# Side-chain swaps in a nanobody against a putative transcriptional regulator

The target is a putative transcriptional regulatory protein from Actinomycetes.

Target sequence: MATQIAKALLDAPDFIRLGLMLALERRPTEPRARTMFLQVRAQAFGQLVENFREFTPGLTDAHAHQVATYAMAGADGLFIAKEVGGDAVDLVALFELHARAIYDMARRFVEERKKR

Starting nanobody, numbered sequentially along the chain: QVQLVESGGGPVEAGGSLRLSCAASGRTSGIFAMAWFRQAPGKEREFLSVLLLVNGRASIADSVKGRFTMSRDPAKITVYLQMNGLKPEDTAVYYCAAQSFSSGLFFVNRNNFDDWGQGTQVTVSS

Modelled complex:
């Protein structure tokens, strides 16, 4: 149930927009929606760590967490770029670029360790 | 918007081998991962393997690890499933599937494949 709810909410652009606004504009009493947003992100983060470990043999836990953190931060930034730039921003193309960069960096972490 | 076409299925004797192919066409630049599934009559669809196009790395389900391998043609959007040591219980329709970057998470979710081929029949005789 929680995983299905998290997936549906992550697939909704309005949820991401509201969640980022709530994360940035803090309030004396935080709404329940902020807590839901953070819970969804925690589940997504866990999935990213598992994926990086599965598809990058030899990646350390520390590097997997760093790459997953960077991946989510970049996705947030790309969403913001789309909100600001509108039709001038090809979000799908930029997600592809981002994914290529983060998986390449994960591979490089392993290769650099093997050269030592 | 992506069309997937499987080929290479057919009859094979137990212990034999087959190589399945899946060619992608259409808006293929948005594909993050390609996968193989199978479905035997009266059973639920079973995940077999997935390959990330960004790095060519594959993950194989435990049930077929050691017998099946997944690879891709680096020159085009085509993936392969090499099946060795085939058994009668491998008889099924084999499906190719693709997951796009537009799902917004760029990690593999076995329940979130957007595009599917029509399947190719593999029949293993004893």
């Amino acid at each position: 149930m929680a995983t299905q709810i998290a997936k549906a909410l992550l697939d909704a652009p309005d949820f991401i927009r509201l969640g980022l606004m709530l994360a940035l504009e803090r309030r004396p009493t935080e709404p329940r929606a902020r807590t839901m947003f953070l819970q969804v992100r925690a589940q997504a983060f866990g999935q990213l760590v598992e994926n990086f470990r599965e598809f990058t043999p030899g990646l350390t836990d520390a590097h997997a967490h760093q790459v997953a953190t960077y991946a989510m931060a970049g996705a947030d930034g790309l969403f913001i770029a789309k909100e600001v730039g509108g039709d001038a921003v090809d979000l799908v193309a930029l997600f592809e670029l981002h994914a290529r960069a983060i998986y390449d960096m994960a591979r490089r972490f392993v290769e650099e360790r093997k050269k030592r | 918007q992506v069309q997937l076409v499987e080929s290479g299925g057919g009859p094979v004797e137990a212990g034999g081998s087959l190589r399945l192919s899946c060619a992608a066409s259409g808006r293929t630049s948005g594909i993050f991962a390609m996968a193989w599934f199978r479905q035997a009559p009266g059973k639920e669809r079973e995940f077999l393997s997935v390959l990330l196009l960004v790095n060519g790395r594959a993950s194989i389900a435990d049930s077929v690890k050691g017998r099946f391998t997944m690879s891709r043609d680096p020159a085009k959007i085509t993936v392969y499933l090499q099946m060795n040591g085939l058994k009668p219980e491998d008889t099924a329709v084999y499906y190719c599937a693709a997951q796009s970057f537009s799902s917004g998470l760029f990690f593999v979710n076995r329940n979130n494949f957007d595009d599917w081929g029509q399947g190719t029949q593999v029949t293993v005789s004893s």

Every structure and every effect on binding described here is a computational prediction, not a measurement.

1. The first variant carries F32M, N55G, S59N and F107I. In the starting binder, our baseline, F32 rests on target Y103, N55 grazes target F55 and Y103, S59 hydrogen-bonds to target E54, and F107 lies against target Q47, L48 and N51. With these swaps, binding is predicted to weaken sharply. No reliable complex emerges, so the cause cannot be traced, and the baseline stays.

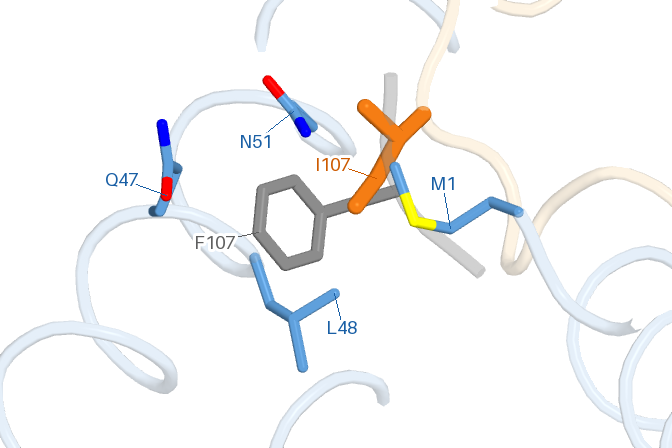
Binder F107I beside target Q47, L48 and N51, with the old side chain gray, the new one orange and target residues blue. In every panel, a dashed line is a polar contact in that particular model; a bond that most other predictions lack is treated as absent in the text.

2. S29H and L105R replace a serine that brushes target E96 and a leucine resting on target L10. The variant roughly matches the baseline in predicted binding and is not kept. Binder R105 and R110 form salt bridges with target D11 and E54, respectively, but some packing against target Y103 and N51 disappears. The gains and losses may cancel.

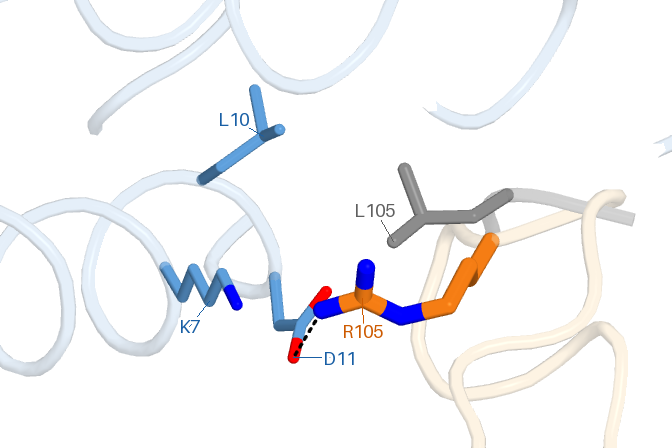
Binder L105R with target K7, L10 and D11.

3. S102N and V108D alter a serine near target V92 and a valine that touches target F55 while its backbone hydrogen-bonds to target N51. Introducing them greatly lowers predicted affinity, and both are dropped. The binder has no dependable placement. One plausible cause is the cost of stripping water from a charged aspartate beside a phenyl ring.

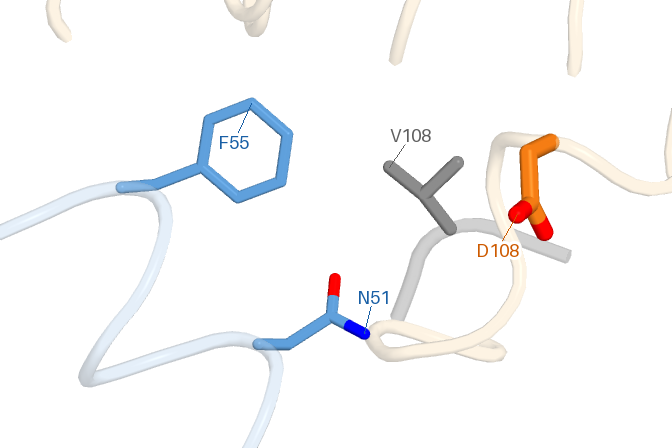
Binder V108D, overlaid on the baseline pose, with target N51 and F55.

4. Next come A58Q, F101I, F107R and R110I. Binder A58 and R110 only skim the target, whereas F101 covers target F95, E96 and A99, and F107 sits by target L48. The predicted change in binding is a large decrease, so the baseline holds. The pose is uncertain, though removing two aromatic contacts at once could explain the loss.

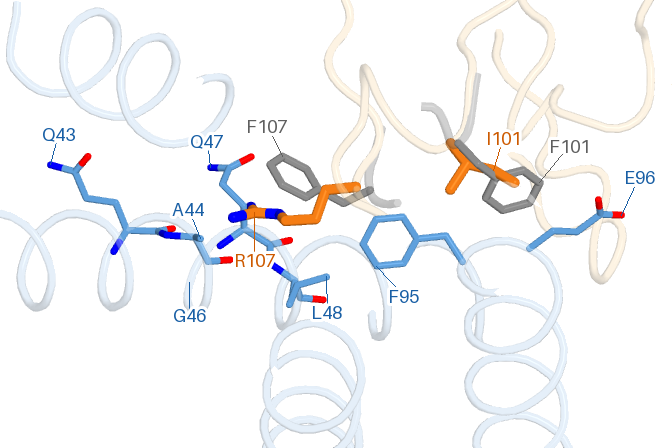
Binder F101I and F107R, overlaid on the baseline pose, with target Q47, L48, F95 and E96.

5. L52I, F107L and V108Y reshape three hydrophobic residues: binder L52 and V108 share target F55, and F107 spans target Q47, L48 and N51. If they are introduced, binding is expected to weaken, so they are set aside. Binder I52 and Y108 keep their partners, while L107 loses target N51. Contacts this similar do not clearly explain the decline.

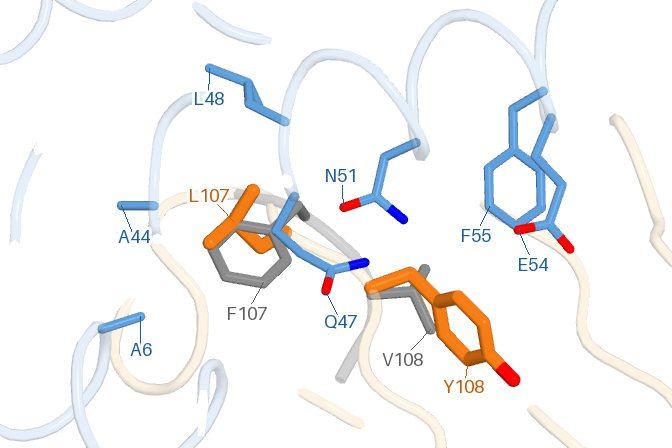
Binder F107L and V108Y with target Q47, L48, N51 and F55.

6. F101W and F106Y enlarge two rings, the first lying on target F95, E96 and A99, the second nestled among target L48, A71, A75, H98, A99 and I102. The pair underperforms the baseline in modelled binding and is discarded. Binder W101 loses target F95, and Y106 retains only target L48 and A75. The added bulk and polarity may fit this largely nonpolar surface poorly.

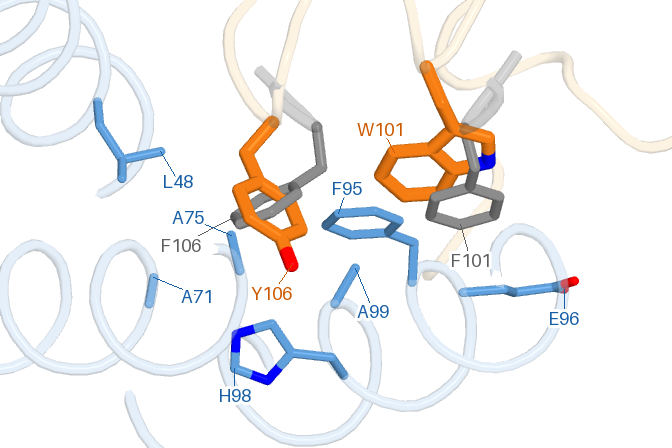
Binder F106Y and F101W with target L48, A75, F95, E96 and A99.

7. S29L and N109D change a serine at the edge of target E96 and an asparagine with no steady partner. They leave predicted affinity about the same and are not retained. Binder D109 reaches target T3, while L29 stays marginal, suggesting that these peripheral contacts contribute little.

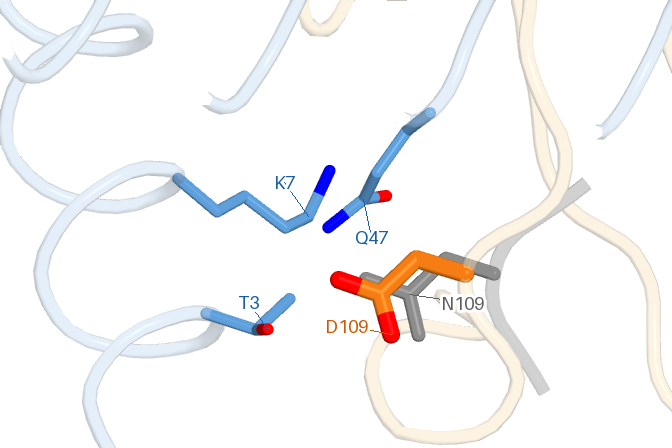
Binder N109D with target T3, K7 and Q47.

8. N55Y and L105F put rings where an asparagine skims target F55 and Y103 and a leucine meets target L10. The computed effect on binding is a steep drop, and the baseline stands. No convincing pose is found. Either ring might crowd the interface, but their effects cannot be separated.

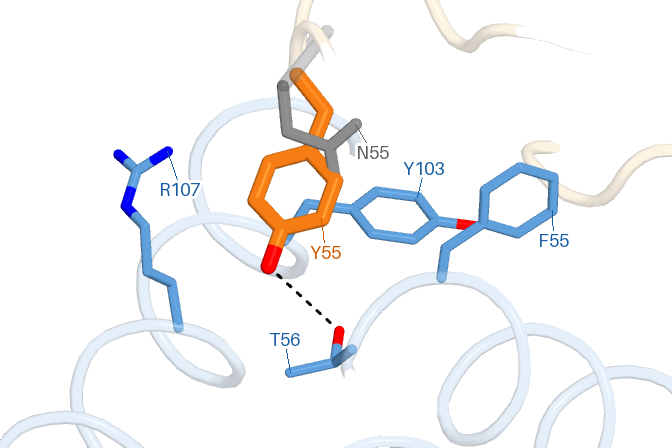
Binder N55Y with target F55, T56, Y103 and R107.

9. This variant combines V54I, S102F, L105A and N112D. Binder V54 contacts target R100 and Y103, while S102, L105 and N112 sit by target V92, L10 and K7, respectively. With these swaps, binding is predicted to weaken, and none is kept. Binder I54 adds target A99 and F102 settles against target V92 and F95, but A105 loses target L10 and D112 scarcely reaches target K7. Those losses may outweigh the new packing.

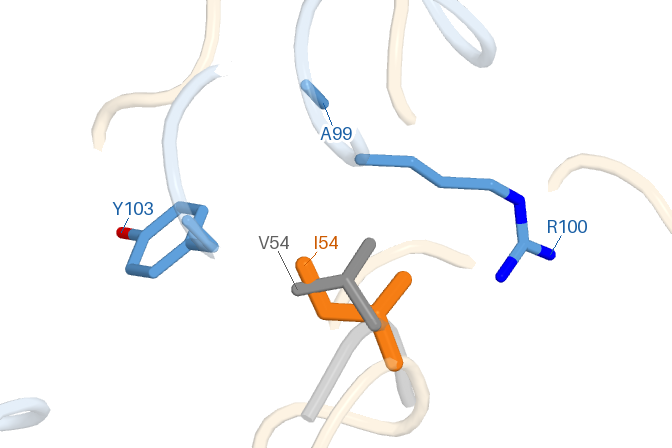
Binder V54I with target A99, R100 and Y103.

10. R57T, S102D and F107Y replace an arginine grazing target F55 and P57, the serine near target V92, and the ring on target Q47, L48 and N51. Predicted binding is about level with the baseline, which remains. Binder T57 now leans on target F55, and Y107 keeps the old ring's partners. This partly polar patch may tolerate a hydroxyl.

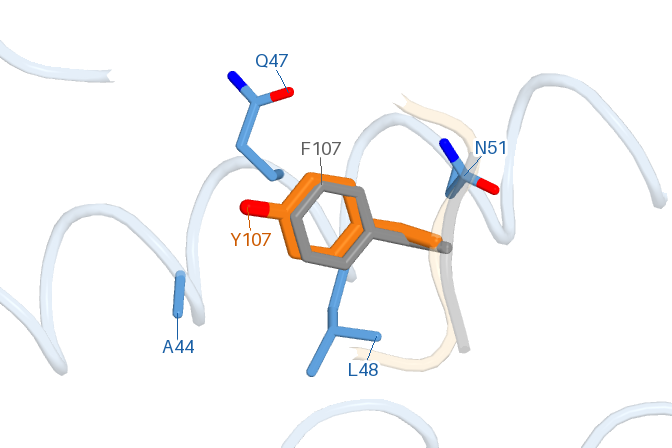
Binder F107Y with target A44, Q47, L48 and N51.

11. V54L, S59G, G104E and L105F arrive together. In the baseline, V54 meets target R100 and Y103, S59 hydrogen-bonds to target E54, G104 brushes target F95, and L105 touches target L10. The swaps reduce predicted affinity sharply and are rejected. Without a trustworthy pose, the lost serine hydroxyl and the extra bulk in CDR3, the third binding loop, are only possible causes.

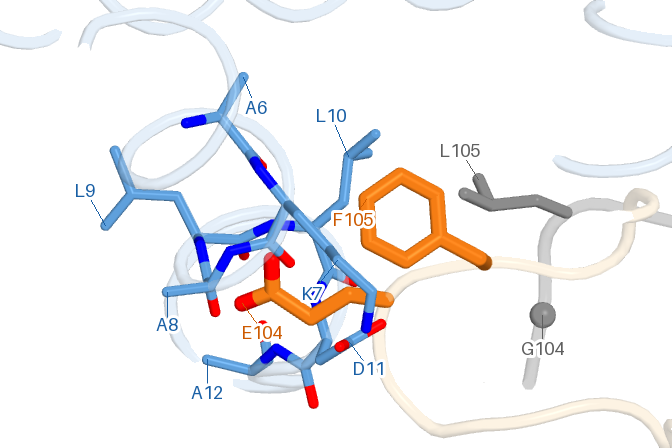
Binder G104E and L105F, overlaid on the baseline pose, with target K7, L10 and D11.

12. S102A and N112V remove polar groups from residues beside target V92 and K7, respectively. The predicted result is a large loss of binding, leaving the baseline in place. No reliable structure is available to explain why such modest swaps cost so much.

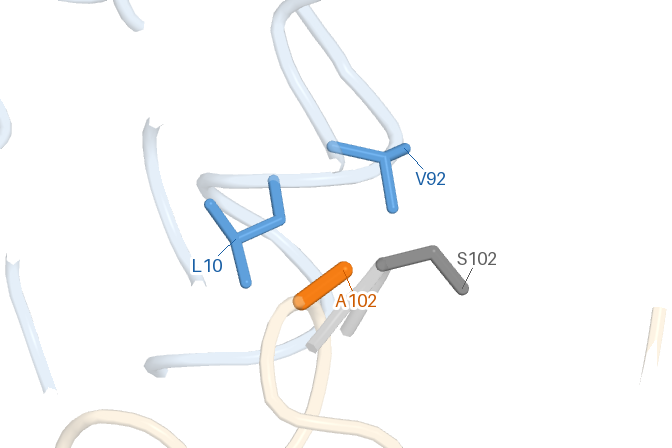
Binder S102A with target L10 and V92.

13. S29A, N55W, F101G and F106Y change two lightly engaged residues, near target E96 and F55, and both rings that contact target A99. If all are introduced, binding is expected to weaken greatly, so none carries forward. The pose is unresolved. Glycine removes the whole side chain of binder F101, a plausible but unproven contributor.

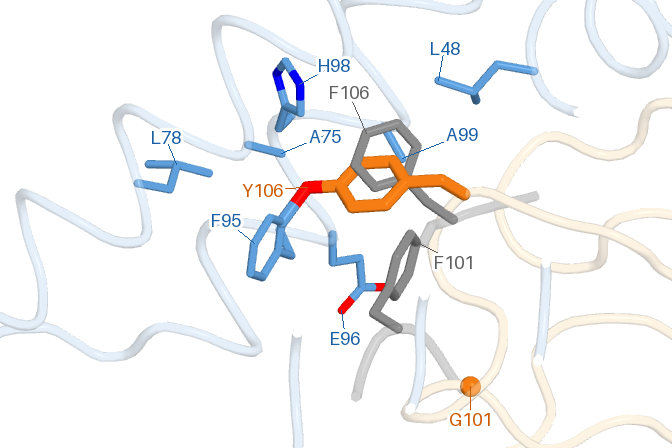
Binder F106Y and F101G with target L48, A75, F95 and A99.

14. S102T, S103G, L105I and N111G all lie in CDR3. The serines skim target V92 and D11, the leucine rests on target L10, and the asparagine has no steady contact. This variant outperforms the baseline in predicted binding and replaces it. Binder T102 hydrogen-bonds to target D11, and I105 touches both target K7 and L10. The backbone of binder V108 gains a hydrogen bond to target Q47, and R110 pairs with target E54. The flexible glycines may let the loop settle into these contacts, though no swap is tested alone.

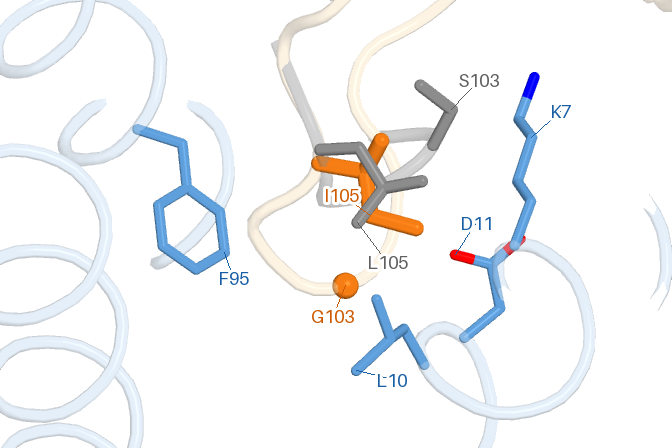
Binder L105I and S103G with target K7, L10, D11 and F95.

15. On the new baseline, G104A and F107I alter a glycine close to target A75 and F95 and a ring covering target A44, Q47, L48 and N51. Introducing them raises predicted affinity, and both carry forward. Binder A104 meets target L10, I107 keeps all but target N51, and R57 hydrogen-bonds to the backbone of target F55. Alanine's methyl may fill a small nonpolar gap. F107I also appears in variant 1, a reminder that a group's outcome says little about each member.

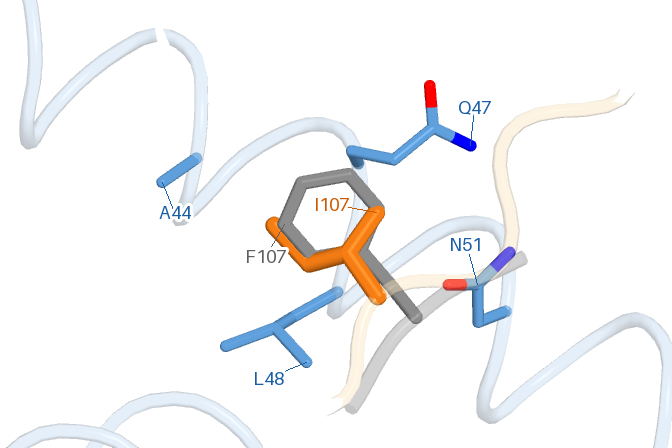
Binder F107I with target A44, Q47, L48 and N51.

16. V50P, F106Q and I107F change a valine on target F55, a ring among target L48, F52, A71, H98 and A99, and the isoleucine on target A44, Q47 and L48. The computed change in binding is an increase, making this the baseline. Binder P50 keeps target F55 and Q106 makes little contact, while the restored F107 adds target T3, K7 and N51. Binder A104 reaches target A75, and N55 takes over the hydrogen bond to the backbone of target F55. Repacking by its neighbours may compensate for losing binder F106.

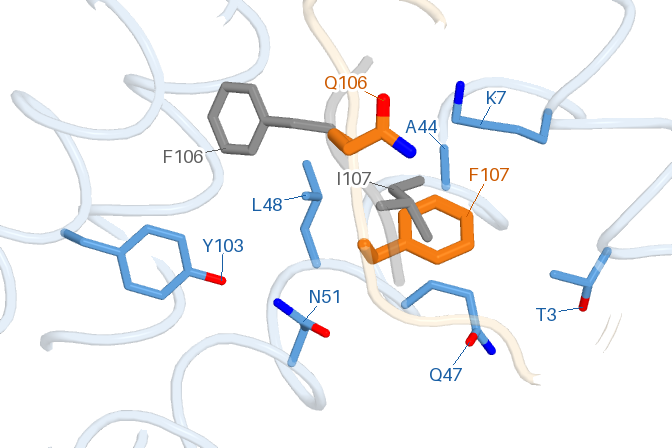
Binder I107F and F106Q with target T3, K7, A44, Q47, L48 and N51.

Variant 16 is the best design overall, with predicted binding far better than the start. It carries V50P, S102T, S103G, G104A, L105I, F106Q and N111G.

Final sequence: QVQLVESGGGPVEAGGSLRLSCAASGRTSGIFAMAWFRQAPGKEREFLSPLLLVNGRASIADSVKGRFTMSRDPAKITVYLQMNGLKPEDTAVYYCAAQSFTGAIQFVNRGNFDDWGQGTQVTVSS

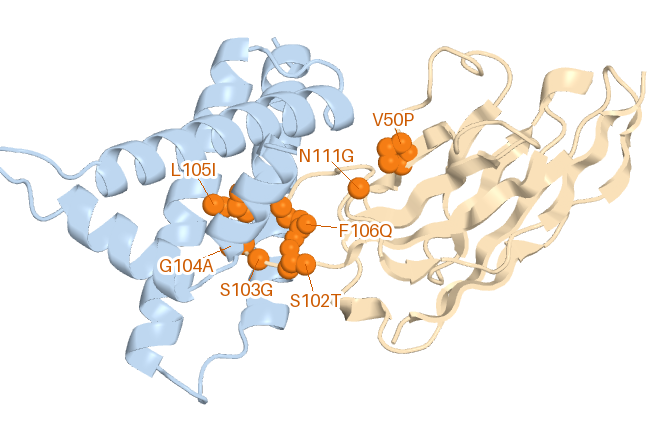
The final complex, with the target pale blue, the binder pale orange and side chains that differ from the start as orange spheres.

Against this target, the predictions favor hydrophobic packing across its helices, edged with hydrogen bonds. In the binder's CDR2, nonpolar P50, L52 and V54 cover target F55 and Y103, while small polar N55 and S59 bond to the target's F55 backbone and E54, respectively. In CDR3, the favored arrangement has F101 on target F95, E96 and A99, F107 on the patch around target Q47 and L48, and V108 by target N51 and F55. Between the two rings, it pairs a hydroxyl at binder 102 with target K7 and D11, and places compact aliphatic residues at 104 and 105 against target L10, M72, A75 and F95. With that loop in place, binder 106 needs no ring.

The predictions disfavor variants that replace binder N55, S59, F101, V108 or N112, enlarge V54, or contain L105F or F106Y. Because these swaps always come with others, each is a caution and not an isolated effect.